# Editing a nanobody against ferrous iron transport protein A

The binder covers a patch of strands and loops on bacterial ferrous iron transport protein A, where small hydrophobic side chains lie among polar and charged ones. The binder is a nanobody, a single antibody domain with three variable loops, CDR1 to CDR3, on a supporting framework. Every structure and binding outcome here comes from computation, not measurement.

Target sequence: MDRISIIDLKKGEQAVIVSHHGGRVFERRMSSLGLRPNAVIKKISSQLFRGPVTVQVGNSQVALGHGMARRIYVERIGNE

Starting binder: QVQLQESGGGLVQPGGSLRLSCSASGSIRRIRNAGWYRQALGKQRELVANILSSGNTYYIDSVKGRFTISRDNAKNMVYLQMNSLKPEDTAVYFCNAYVKPRDPSRPDEDYWGQGTQVTVSS

Numbering runs sequentially along each chain rather than following an antibody scheme. Edits are always to the binder, and each mutant is compared with the parent, the best design so far.

## Mutant 1

Q: Should L to I at position 52 with Y to D at position 58 be considered a gain-of-binding variant?

A: No, it is predicted to lose binding heavily. In the parent's CDR2, L52 rests against target V16 and E75, while Y58 lies on V18 and hydrogen-bonds to E75. The mutant has no reliable bound structure. An aspartate near E75 could be repelled, but neither edit can be singled out.

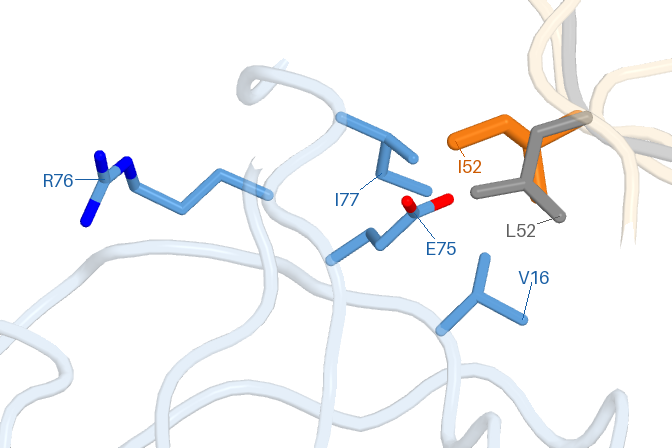
L to I at position 52, near target V16, E75, R76 and I77, with the old side chain gray, the new one orange and target residues blue. Each close-up shows one of several predicted models, with close polar atoms joined by dashes; the discussion ignores those that don't recur across predictions.

## Mutant 2

Q: Is N to I at position 56 with K to H at position 100 affinity-enhancing, affinity-reducing or affinity-neutral?

A: Strongly affinity-reducing, by prediction. The parent's N56, in CDR2, hydrogen-bonds to target E75, and K100, in CDR3, leans on target E80. The mutant cannot be placed with confidence. Isoleucine's side chain cannot hydrogen-bond and histidine is mostly uncharged, so either edit might matter.

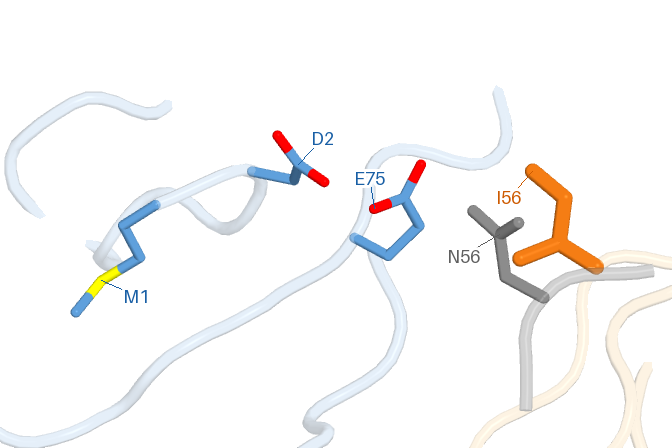
N to I at position 56, with target M1, D2 and E75.

## Mutant 3

Q: Imagine the parent with only A to P at position 34. How would its affinity compare?

A: Predicted affinity is lower. A34, in CDR1, grazes target N38, whereas proline makes no lasting contact. Binder L47 and P107 gain packing, but binder Y37 and N96 lose hydrogen bonds to target R36. Proline's rigid ring may distort the neighboring backbone.

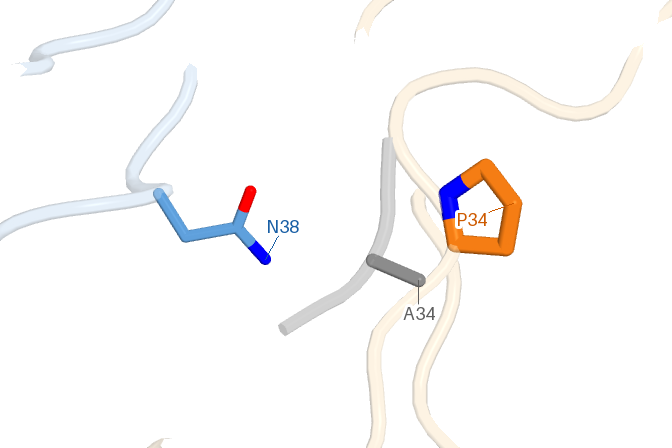
A to P at position 34, beside target N38.

## Mutant 4

Q: Does Y to S at position 58 count as a gain-of-binding variant?

A: No, the computed loss is large. No dependable pose remains once this CDR2 tyrosine is gone. Serine keeps a hydroxyl but is probably too short to cover target V18 and reach E75 as tyrosine does. Aspartate, tried earlier, also lacks that reach.

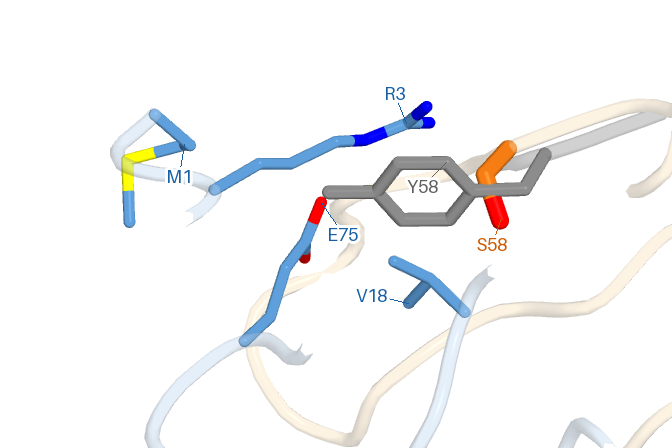
Y to S at position 58, with target M1, R3, V18 and E75.

## Mutant 5

Q: How would you categorise Y to V at position 98: enhancing, reducing or neutral?

A: Affinity-enhancing in the prediction. In CDR3, tyrosine lies against target A39 and V40, while valine nestles among V16, N38 and V40. The binder shifts, bringing its S53, D108 and D110 into contact with target E75, I77 and N38, respectively. Binder N33 and Y37 give up hydrogen bonds to target N38 and R36. The compact hydrophobic side chain seems to permit a better overall fit, and this mutant becomes the parent.

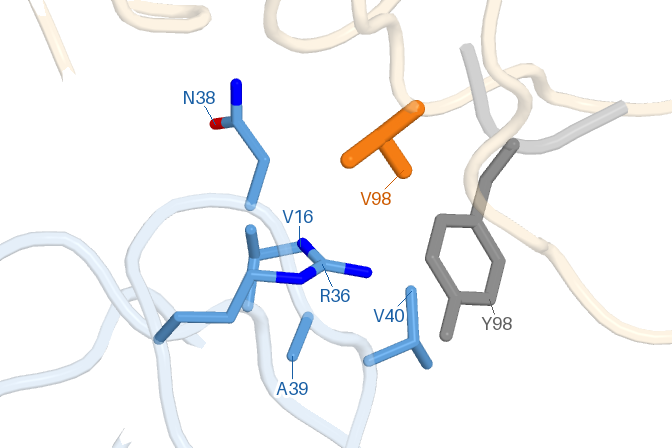
Y to V at position 98, among target V16, R36, N38, A39 and V40.

## Mutant 6

Q: Suppose the only edit is R to Q at position 32. What happens to affinity?

A: It is expected to fall. R32, in CDR1, forms a salt bridge with target E80, hydrogen-bonds to the R76 backbone and lies along I77. Glutamine merely brushes I77. Arginine's length and positive charge appear to suit this acidic edge, and the parent keeps it.

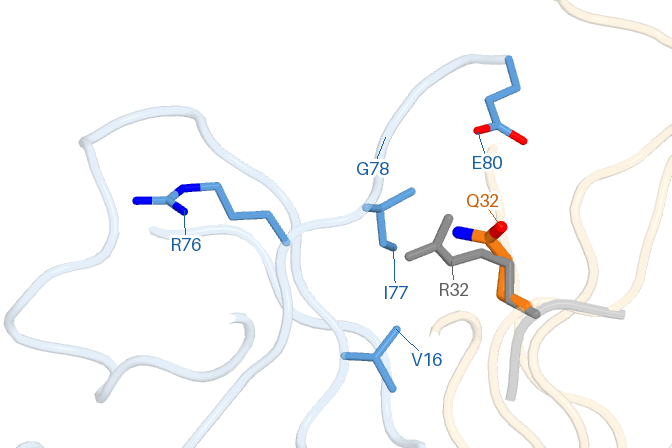
R to Q at position 32, with target V16, R76, I77, G78 and E80.

## Mutant 7

Q: Should S to K at position 53 be considered a gain-of-binding variant?

A: Yes, it is predicted to gain binding. The CDR2 serine hydrogen-bonds to target E75, whereas lysine extends to E80, packing against it and forming a salt bridge. Binder K100 also meets E80, though binder N33 and L52 lose some packing. The added charge pairing plausibly outweighs those losses, and K53 is carried forward.

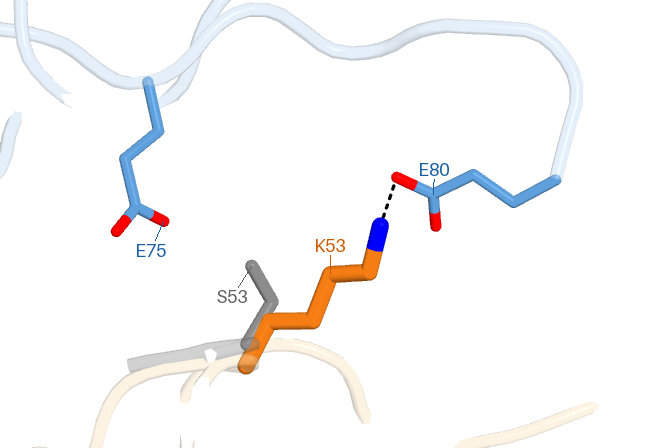
S to K at position 53, near target E75 and E80.

## Mutant 8

Q: Does G to S at position 35 enhance affinity, reduce it or leave it alone?

A: It reduces modelled affinity. The glycine, in CDR1, scarcely meets target N38, while serine packs against it and adds a hydrogen bond. Binder N96 and D110 gain hydrogen bonds too, but binder N50 loses its bond to N38 and D110 its packing there. Serine may crowd an already well-partnered residue.

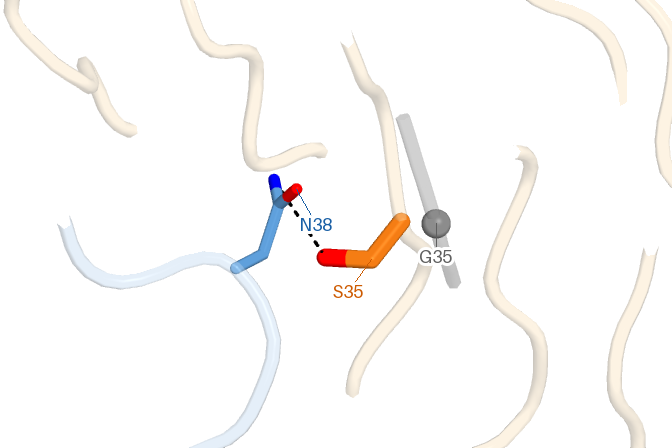
G to S at position 35, beside target N38.

## Mutant 9

Q: Picture the parent with P to L at position 101 and E to T at position 109. How would affinity compare?

A: Predicted affinity is higher. Both sit in CDR3, where position 101 has no lasting target contact and position 109 only skims target V40, before and after. Binder R32 gains packing on target E80 as K100 loses it. The contacts do not explain the gain, and neither edit can claim it alone. Both join the parent.

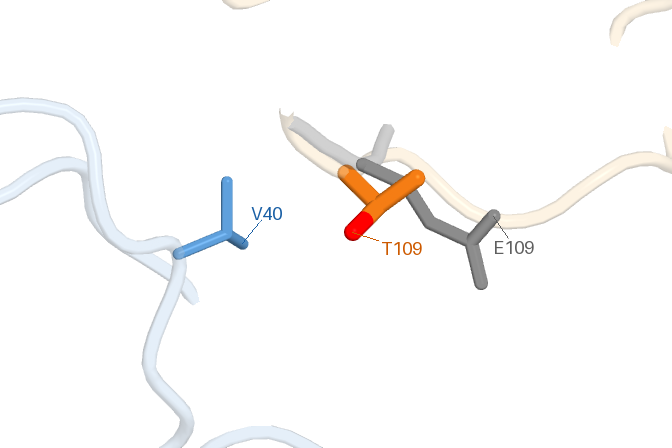
E to T at position 109, near target V40.

## Mutant 10

Q: Is N to L at position 96 a gain-of-binding variant?

A: No, predicted binding drops sharply. N96, at the base of CDR3, hydrogen-bonds to target N38. Leucine is similar in size and still touches N38, but cannot make that bond, and binder D110 loses its packing there. The target's amide probably needs a polar partner.

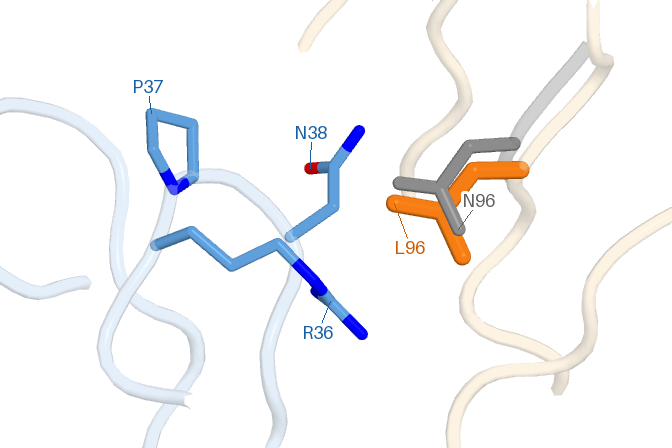
N to L at position 96, with target R36, P37 and N38.

## Mutant 11

Q: Where does D to N at position 110 belong: enhancing, reducing or neutral?

A: It is computed to be strongly affinity-reducing. D110, in CDR3, forms a salt bridge with target R36 and rests against N38. Asparagine instead hydrogen-bonds to the N38 backbone. Because the two side chains are so alike in shape, the missing negative charge is the likely cause.

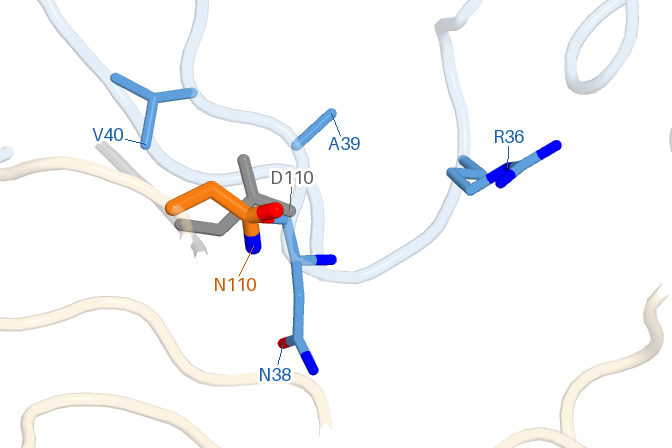
D to N at position 110, with target R36, N38, A39 and V40.

## Mutant 12

Q: Imagine a binder that differs from the parent only by A to S at position 34. How would it compare?

A: Predicted affinity is roughly unchanged. Both CDR1 side chains just graze target N38, and new contacts between binder R30 and target E80 bring no clear benefit. Serine, unlike proline, presumably leaves the backbone undisturbed. The parent keeps alanine.

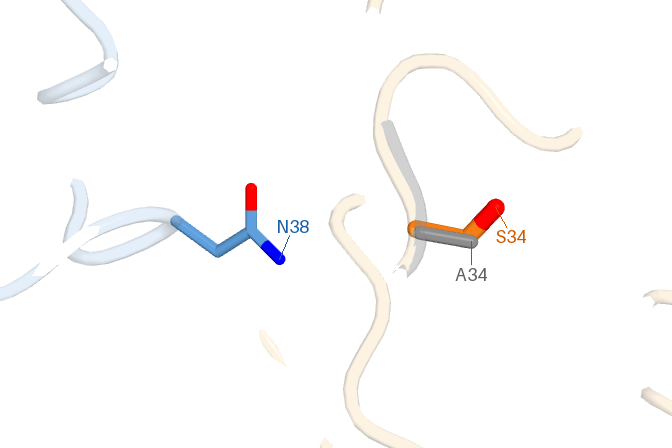
A to S at position 34, beside target N38.

## Mutant 13

Q: Would L to S at position 52 qualify as a gain-of-binding variant?

A: No, it is expected to lose binding. In this parent, the CDR2 leucine covers target V18. Serine gives that up for a hydrogen bond to target E75, and binder N33 and N50 add hydrogen bonds of their own. Such bonds compete with water and may not repay the lost hydrophobic contact.

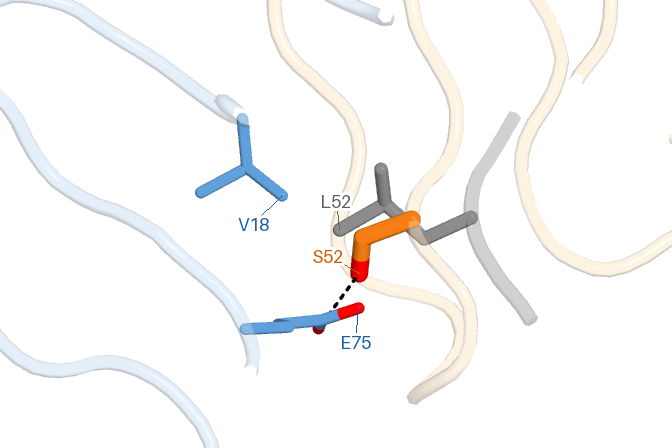
L to S at position 52, with target V18 and E75.

## Mutant 14

Q: Is K to L at position 100 affinity-enhancing, affinity-reducing or affinity-neutral?

A: About neutral, by prediction. Either CDR3 side chain makes only glancing contact with target I77 and E80. Binder N33 gains a hydrogen bond to target N38, while binder D108 slips off I77. The charge seems dispensable in this parent, but the edit is not kept.

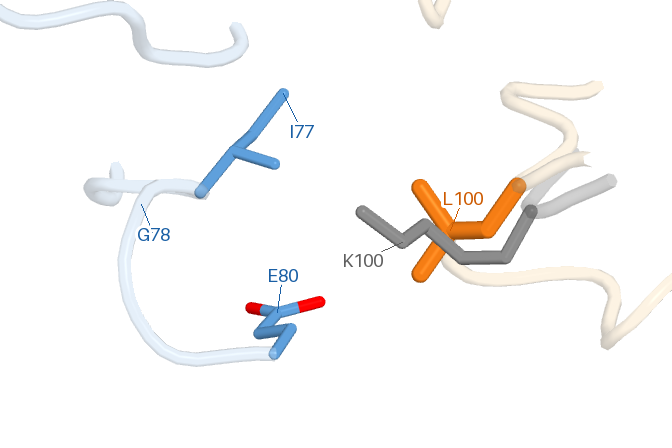
K to L at position 100, near target I77, G78 and E80.

## Mutant 15

Q: Suppose the parent takes D to Y at position 108. How would its affinity compare?

A: Modelled affinity is lower. The CDR3 aspartate rests on target I77. Tyrosine spans V40 and I77, hydrogen-bonds to E80 and bonds to Q14 through its backbone. However, binder N50, N96 and V98 all lose contact with target N38, although the A34 backbone gains one. The ring may win its contacts by disturbing more valuable ones.

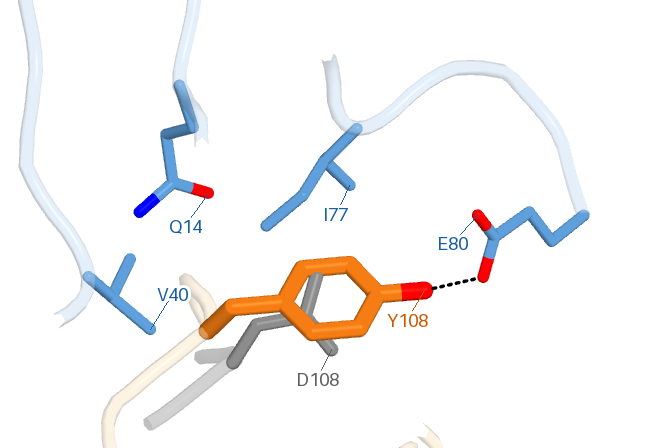
D to Y at position 108, among target Q14, V40, I77 and E80.

## Mutant 16

Q: Should R to Y at position 32 with G to H at position 35 be considered a gain-of-binding variant?

A: No, the predicted loss is severe. In the parent's CDR1, R32 forms salt bridges with target E75 and E80, and G35 sits just off target N38. No trustworthy pose emerges for the mutant. Lost charge, crowding by histidine, or both could be responsible.

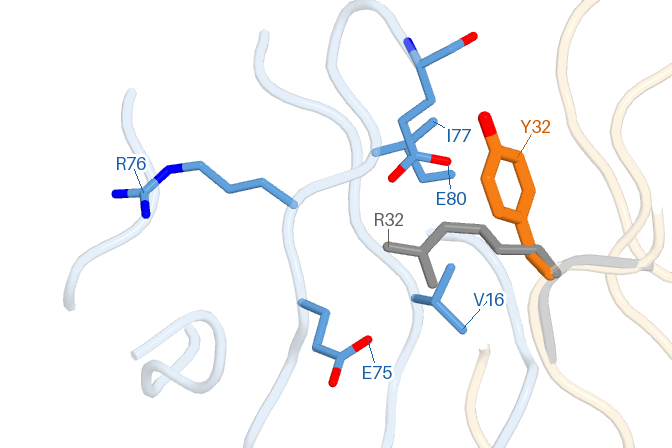
R to Y at position 32, laid onto the parent's pose, with target V16, E75, R76, I77 and E80.

## Mutant 17

Q: How would you categorise V to Y at position 98: enhancing, reducing or neutral?

A: Strongly affinity-reducing in the prediction. Restoring the CDR3 tyrosine trades contact with target V16 and N38 for A39 and a hydrogen bond to the V40 backbone. The binder shifts: its N33 regains bonds to target N38, but its R32 loses hold of target E75 and R76, and K53 its packing on E80. The ring's bulk probably prevents the seating that valine allows.

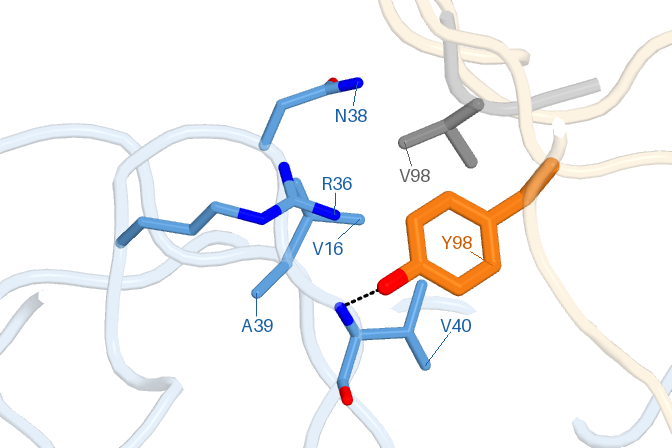
V to Y at position 98, among target V16, R36, N38, A39 and V40.

## Mutant 18

Q: Imagine the parent with only D to F at position 110. How would its affinity compare?

A: Predicted affinity is far lower. The CDR3 aspartate pairs with target R36 and touches N38, while the phenylalanine mutant has no credible bound structure. Like asparagine, phenylalanine cannot form the salt bridge, and its bulk may add to the cost.

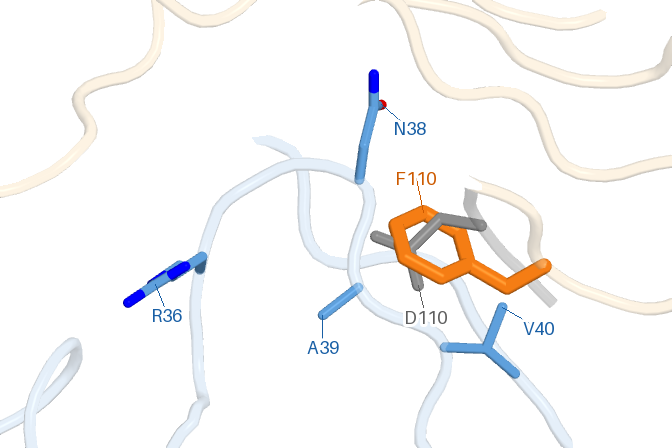
D to F at position 110, with target R36, N38, A39 and V40.

## What this target wants

The best design overall is mutant 9, which carries Y to V at position 98, S to K at position 53, P to L at position 101 and E to T at position 109. It is predicted to bind far better than the starting design, with a confidently modelled interface.

Final binder: QVQLQESGGGLVQPGGSLRLSCSASGSIRRIRNAGWYRQALGKQRELVANILKSGNTYYIDSVKGRFTISRDNAKNMVYLQMNSLKPEDTAVYFCNAVVKLRDPSRPDTDYWGQGTQVTVSS

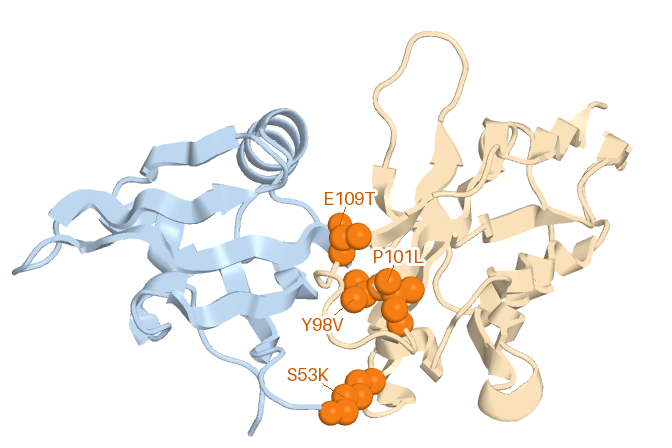
The final complex, with the target pale blue, the binder pale orange and side chains that differ from the start as orange spheres.

The predictions favor matched charges: binder R32 and K53 facing the acidic edge at target E75 and E80, and binder D110 opposite target R36. They favor a compact hydrophobic residue at binder position 98, against target V16 and V40, and leucine at 52, over target V18. Target N38 appears best served by hydrogen bonds from binder N50 and N96, with glycine leaving room at 35. Framework Y37, L47 and W112 cover target R36 and P37, though none is tested by an edit. Binder Y58 matters in the starting design but is not among the final contacts.

The predictions argue against removing the charge at binder positions 32 or 110, and against proline at 34, leucine at 96 or tyrosine at 98 or 108. Extra contacts alone are a poor guide, especially when they displace the existing partners of target N38.